# Substitutions in a minibinder against a viral terminase

The target was a terminase from a viral metagenome, possibly a single domain of it: MSDVNYPLGYWKDFPGPYPQLVFADNARGLFAYGVKLKTKGFYGHFMWLIGPNELASQHWYFQRQKLDYYHNCYLKFVHNPSWSNLERIKILVAILNDLALPCYKTLYDVPGVIGQLFGLDWFNLPGFDFCSERGKYLQEVDSAYDLKYPNPSELNIWTKNSGRFEVSGRYTPG

The starting minibinder had this sequence: SDEDEFFDELRKKLKKYYGFTDEEELEEFVSTIASAYSHYKEDGYEAAFDYLSEVFGPDNQMKIARALRSVLKLYKLSQ

This is the structural model for those sequences.
């Protein structure tokens, strides 16, 4: 029904509603595949679509990105259709507040990442796991949100199992 | 005053980072934020949201969110 595959241009000019949860897969070959194997899930990255061609994404720091950066990724766009306009704005304001922080306040814990690499599989990229922490903005409007440090696949499964979210559509590269 | 400084800084940021090159459009947007701030002070978050939704149209989510963020920041500075 709403699980339709749209070209990237559709999402660049997406009429709304915002925000959308965005799950990404298969962008970077073996690294993305390794993250999926390590996390036992399909999706390797999570971010928010907050406006036309505007993603809020945690890489080294929390930043704005354009959809073109993900032109070679499978993307799934998800939202709660029952959110009021006020609820959508509360999420957006929380995201905007963090995007306005100096980049050094939203950096990954680099010393901790380095320490983990000595004891971790090189397929385990902390950035992918850490990106789904940005699911925390759901707490602004959803009292049932109970995840602590989810990976992208755990967050995806949570949205599916809650029964409150719908797929707005997908993008398939190529 | 602190409010005057806030609005001066807001005008600079809007010109520099958000492409407000038309002085009338810039002042209209700043005036809208000042009005929303008055609503926030008198009647709280939802009242400011309702005002901004009416002025910008309820579908203009990013304008509403950015304006409301400015209102909240100004309120925090006034405390």

Every structure and binding effect described here was predicted by computation, not measured.

Round 1. The substitutions F6H and Y17N replaced two aromatic residues in the binder's first helix, neither in steady contact with the target. The pair was predicted to be helpful and gave the new working design. The new side chains made no steady contact either, and binder R66 lost its salt bridge to target E54, so the contacts did not explain the gain.

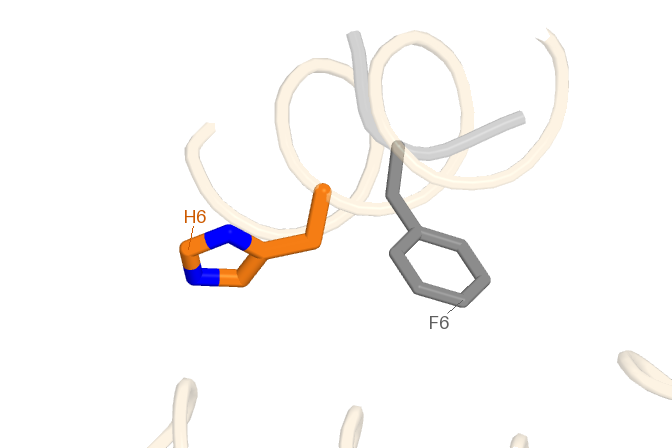
F6H, with the old side chain in gray and the new one in orange; target residues, blue in these close-ups, are too distant to appear. The close-ups each come from a single predicted structure, whose polar contacts are dashed; some don't hold up in repeat predictions, and the text doesn't count them.

Round 2. R66L, in the fourth helix, replaced an arginine that lay near the target's similarly charged R64. It was predicted to stabilize the complex and was kept. The leucine only grazed target L96, while binder Y18 gained a hydrogen bond to target R64. Relief of charge repulsion probably mattered more than new packing.

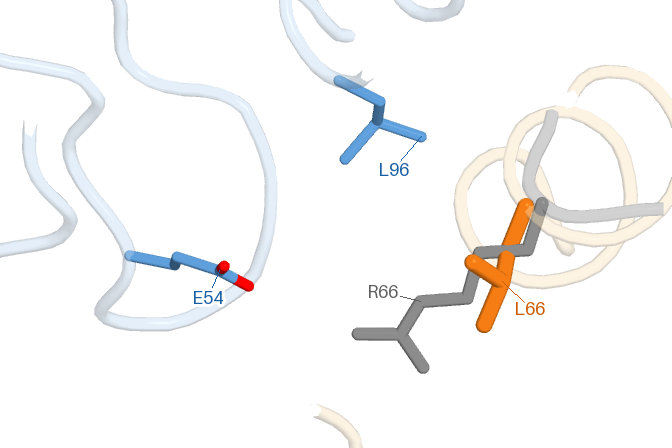
R66L with target E54 and L96.

Round 3. L52I exchanged a third-helix leucine, which had no steady target contact, for its isomer. The prediction was that this was harmless, and the working design stayed as it was. The isoleucine also stayed clear of the target. Binder Y18 lost its new hydrogen bond, which suggested that the bond contributed little.

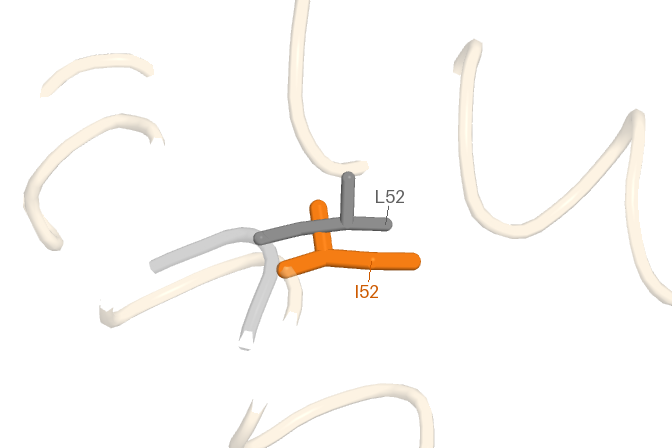
L52I, with no target residue near enough to draw.

Round 4. Y45I and F49H in the third helix came with K73N in the fourth. Y45 had rested against target L86 and K90, F49 against target N85, L86 and I89, and K73 had no steady partner. Together they were predicted to be helpful, and all three were carried forward. H49 kept the phenylalanine's partners, I45 brushed target K90, and N73 brushed target N97; the binder Y18 hydrogen bond disappeared. A polar ring may have suited the mixed surface around target N85, but no single substitution could be credited.

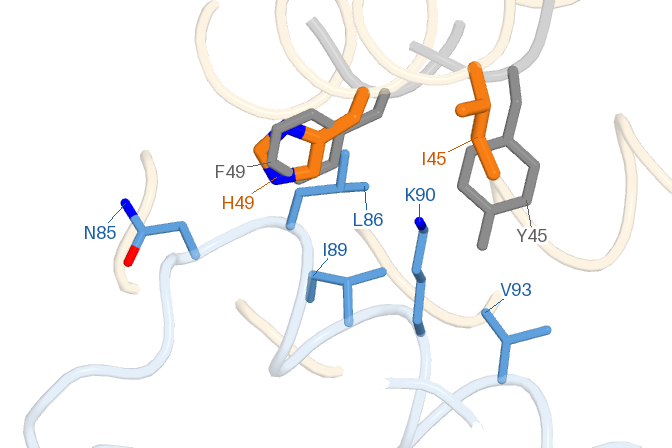
F49H and Y45I with target N85, L86, I89, K90 and V93.

Round 5. D43G removed a second-helix side chain that had no steady contact with the target. Predicted to stabilize the complex, it joined the working design. The glycine made no lasting contact either, leaving the benefit unexplained by the interface.

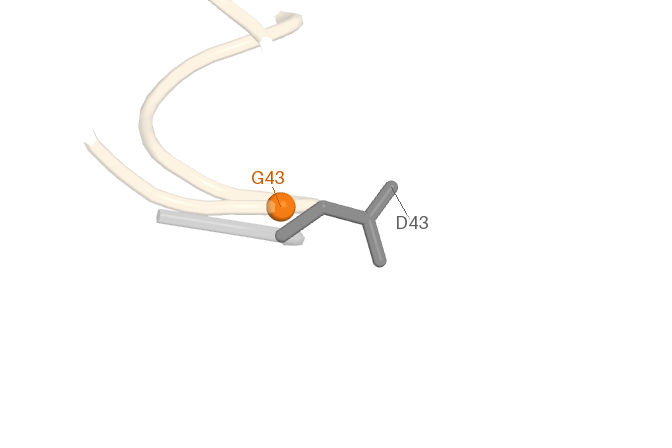
D43G, with no target residue within drawing range.

Round 6. R69I replaced a fourth-helix arginine that lay across target V93, L96 and N97 and hydrogen-bonded to N97. The substitution was predicted to be harmful and was dropped. Isoleucine retained the two hydrophobic partners but lost N97. Binder M62 and A65 also lost packing, although binder I45 and Q61 gained some. Arginine probably fitted because its long stem could cover nonpolar residues while its tip reached a polar one.

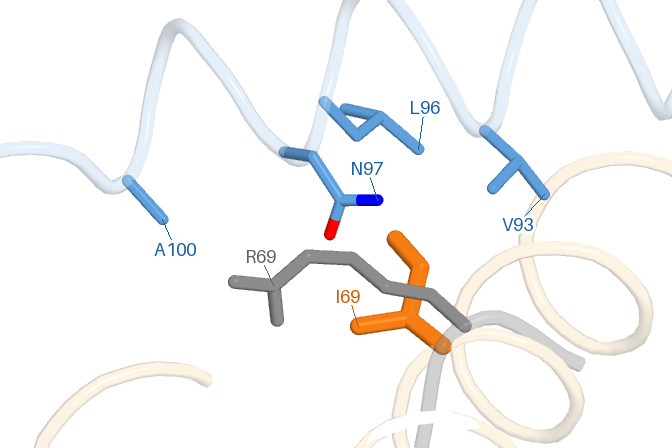
R69I with target V93, L96, N97 and A100.

Round 7. E46L, L66K and L68F were tried together. Binder E46 and L66 had lightly touched target L86 and L96, respectively, and L68 had sat against target V93. This combination was predicted to destabilize the complex severely and was discarded. No reliable binding arrangement emerged. Lysine may have restored the repulsion with target R64, or phenylalanine may have crowded the interface, but the three effects could not be separated.

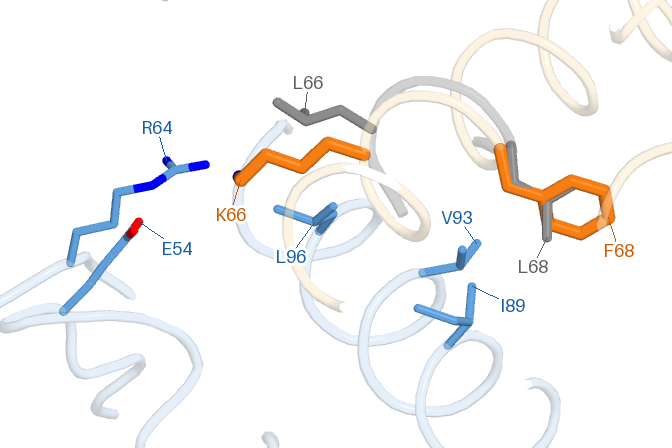
L68F and L66K, overlaid on the working design's pose, with target E54, R64, I89, V93 and L96.

Round 8. E46S and L66A shortened two side chains that had grazed target L86 and L96, respectively. The pair was predicted to be harmful, so neither was kept. Both light contacts survived. Alanine may have covered less hydrophobic surface, or the glutamate's charge may have been useful, but the contacts did not settle the matter.

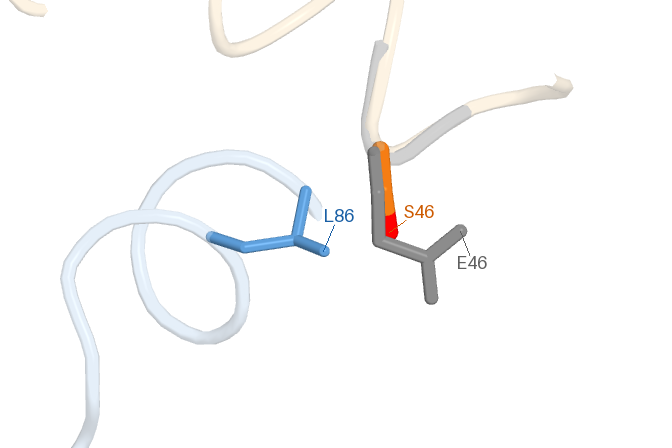
E46S with target L86.

Round 9. Q61F replaced a fourth-helix glutamine that hydrogen-bonded to the backbone of target Y18 and leaned on target Y18 and I89. It was predicted to be harmless, with no advantage, and was not adopted. The ring lost the hydrogen bond but spread across target P17, Y18, N85, R88 and I89. Broader packing apparently compensated for the polar interaction.

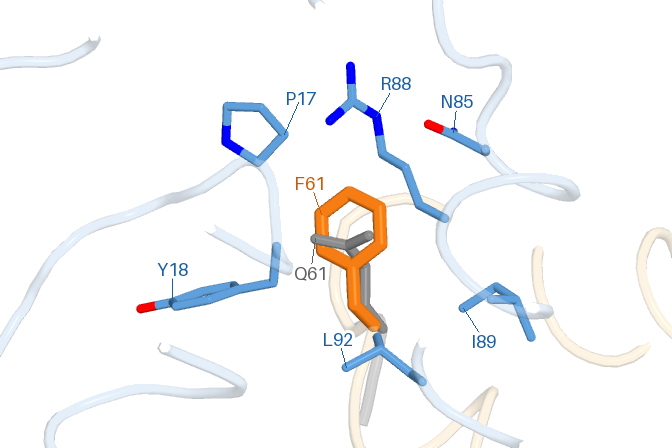
Q61F with target P17, Y18, N85, R88, I89 and L92.

Round 10. I45E and E46I swapped neighboring binder residues. I45 had by now settled against target L86, which E46 touched only lightly. The swap was predicted to be very harmful and was set aside. The binder had no dependable modelled position on the target. Putting a charge against a leucine was a plausible cause, though neither substitution was tested alone.

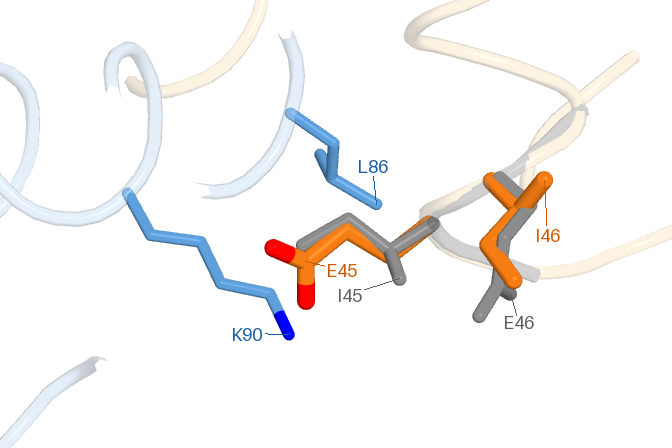
I45E and E46I, overlaid on the working design's pose, with target L86 and K90.

Round 11. Q61L came with A65E. Binder Q61 had supplied the hydrogen bond to target Y18, and A65, one turn along, had nestled against target I89 and L92. A large destabilization of the complex was predicted, and the working design stood. The variant could not be placed with confidence. Since position 61 had tolerated a nonpolar residue, the likelier cause was a larger, charged side chain at position 65, facing hydrophobic surface.

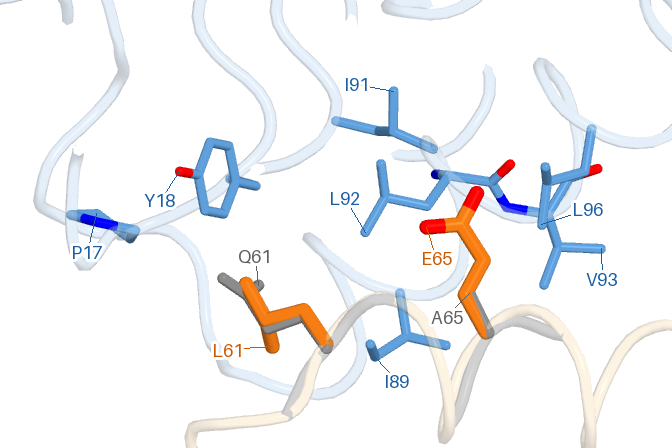
Q61L and A65E, overlaid on the working design's pose, with target P17, Y18, I89, I91, L92, V93 and L96.

Round 12. H49G removed the ring that had covered target N85, L86 and I89. This was predicted to destabilize the complex and was not retained. Glycine kept only a faint contact with target L86. Binder I45 gained packing against target K90, and binder S53 a hydrogen bond to target N85, but these apparently did not replace the ring. Glycine may also have loosened the helix.

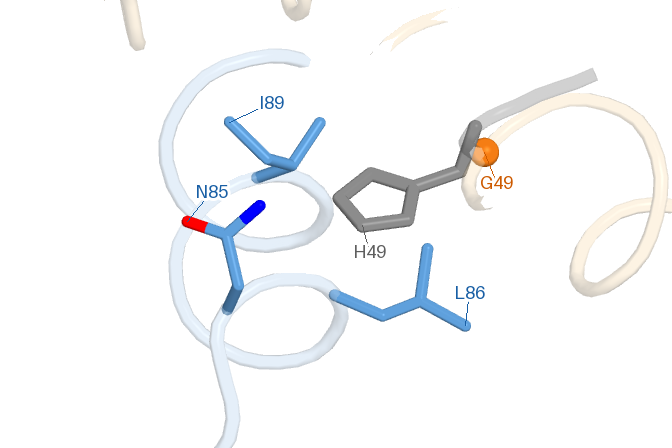
H49G with target N85, L86 and I89.

Round 13. I64W and N73H both altered the fourth helix, where I64 had pressed against target I89 and N73 had skimmed target N97. They were predicted to be highly harmful and were left behind. No convincing complex was obtained. Tryptophan may have been too bulky for the space beside target I89, although the histidine could have contributed.

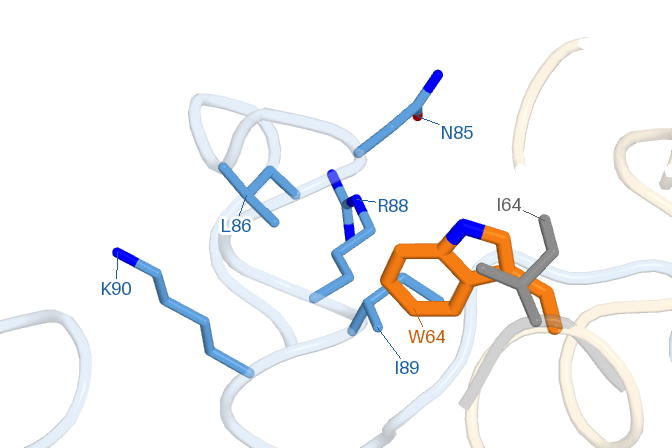
I64W, overlaid on the working design's pose, with target N85, L86, R88, I89 and K90.

Round 14. Q61E put a negative charge on the residue that contacted target Y18 and I89. It was predicted to be neutral, and the glutamine stayed. Glutamate preserved those contacts, including the hydrogen bond, and added a salt bridge to target R88. Further hydrogen bonds linked the binder's N17 backbone to target R64, and its H49 and P58 backbone to target N85, while binder A65 lost target I89. The cost of taking polar groups out of water may have cancelled the gains.

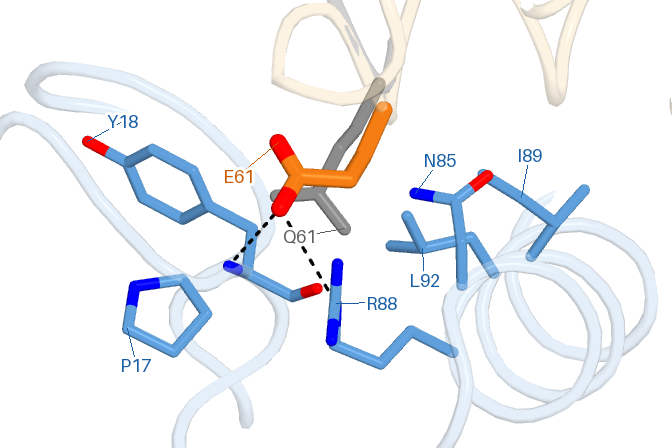
Q61E with target P17, Y18, N85, R88, I89 and L92.

Round 15. K13D reversed a first-helix charge with no steady target contact, and L66I replaced the leucine that grazed target L96. The two were predicted to be helpful and entered the working design. D13 made no steady contact, I66 touched target L96 just as lightly, and binder I45 gained packing against target K90. These small differences did not reveal which substitution mattered.

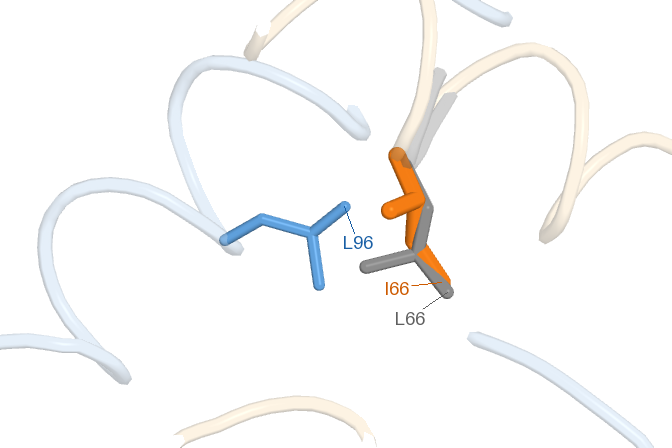
L66I with target L96.

Round 16. H49I and A65W altered both contacting helices. H49 had lain on target N85, L86 and I89, and A65 on target I89 and L92. The pair was predicted to destabilize the complex greatly and was rejected. Its placement on the target was unresolved. As in round 11, a larger residue at position 65 may have held the helices apart, though losing the histidine could also have mattered.

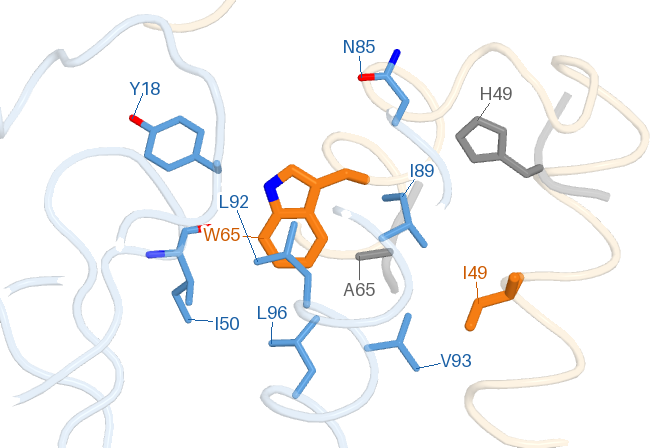
A65W and H49I with target Y18, I50, N85, I89, L92, V93 and L96.

Round 17. L68I reshaped a fourth-helix side chain that sat against target I89 and V93. It was predicted to be harmless but no better, and was not taken up. Isoleucine kept both partners, while binder Q61 lost its contact with target I89. Either aliphatic shape seemed to fit.

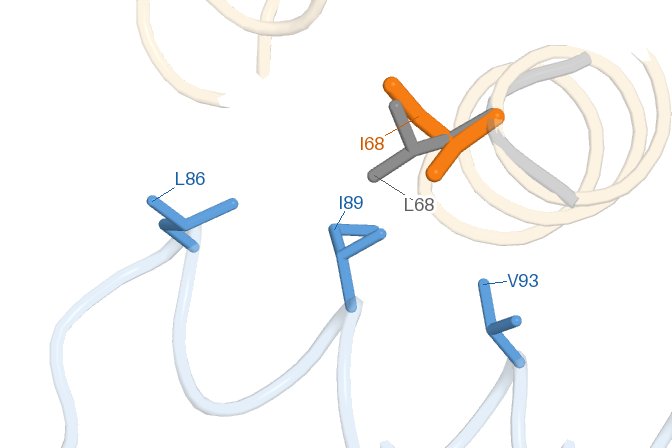
L68I with target L86, I89 and V93.

The best design overall came from round 15 and carried F6H, K13D, Y17N, D43G, Y45I, F49H, R66I and K73N. It had a confidently modelled interface and was predicted to form a far more stable complex than the starting binder.

Its sequence was: SDEDEHFDELRKDLKKNYGFTDEEELEEFVSTIASAYSHYKEGGIEAAHDYLSEVFGPDNQMKIAIALRSVLNLYKLSQ

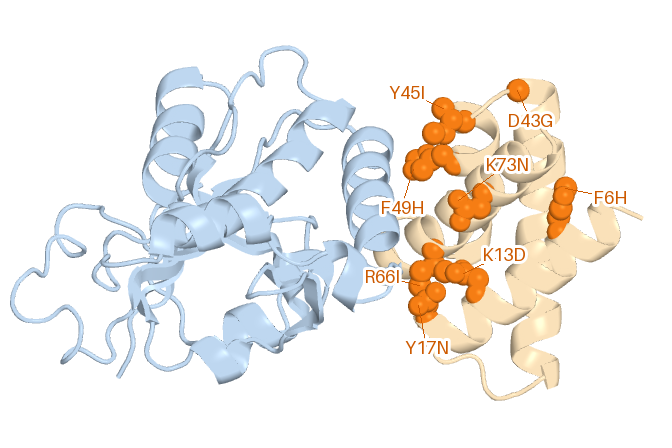
The final complex, with the target in pale blue, the binder in pale orange and the side chains that differ from the start as orange spheres.

The predictions favored a binder that laid two helices along the target's helical surface from N85 to N97. In the binder's third helix, they favored a hydrophobic residue at 45, against target L86 and K90, and a ring such as histidine at 49. In the fourth, M62 covered target I50 and L96, aliphatic residues at 64 and 68 met target I89 and V93, and a small alanine at 65 fitted against target I89 and L92. Binder R69 combined packing with a hydrogen bond to target N97. Position 61, beside target Y18, accepted glutamine, glutamate or phenylalanine, and position 66 fared best with leucine or isoleucine.

The predictions argued against a positive charge at binder position 66, stripping the side chain from 49, or trading R69 for a short hydrophobic residue. Less certainly, because these substitutions came in combinations, they disfavored bulk at 64, 65 and 68, a negative charge at 45 or 65, and replacing E46.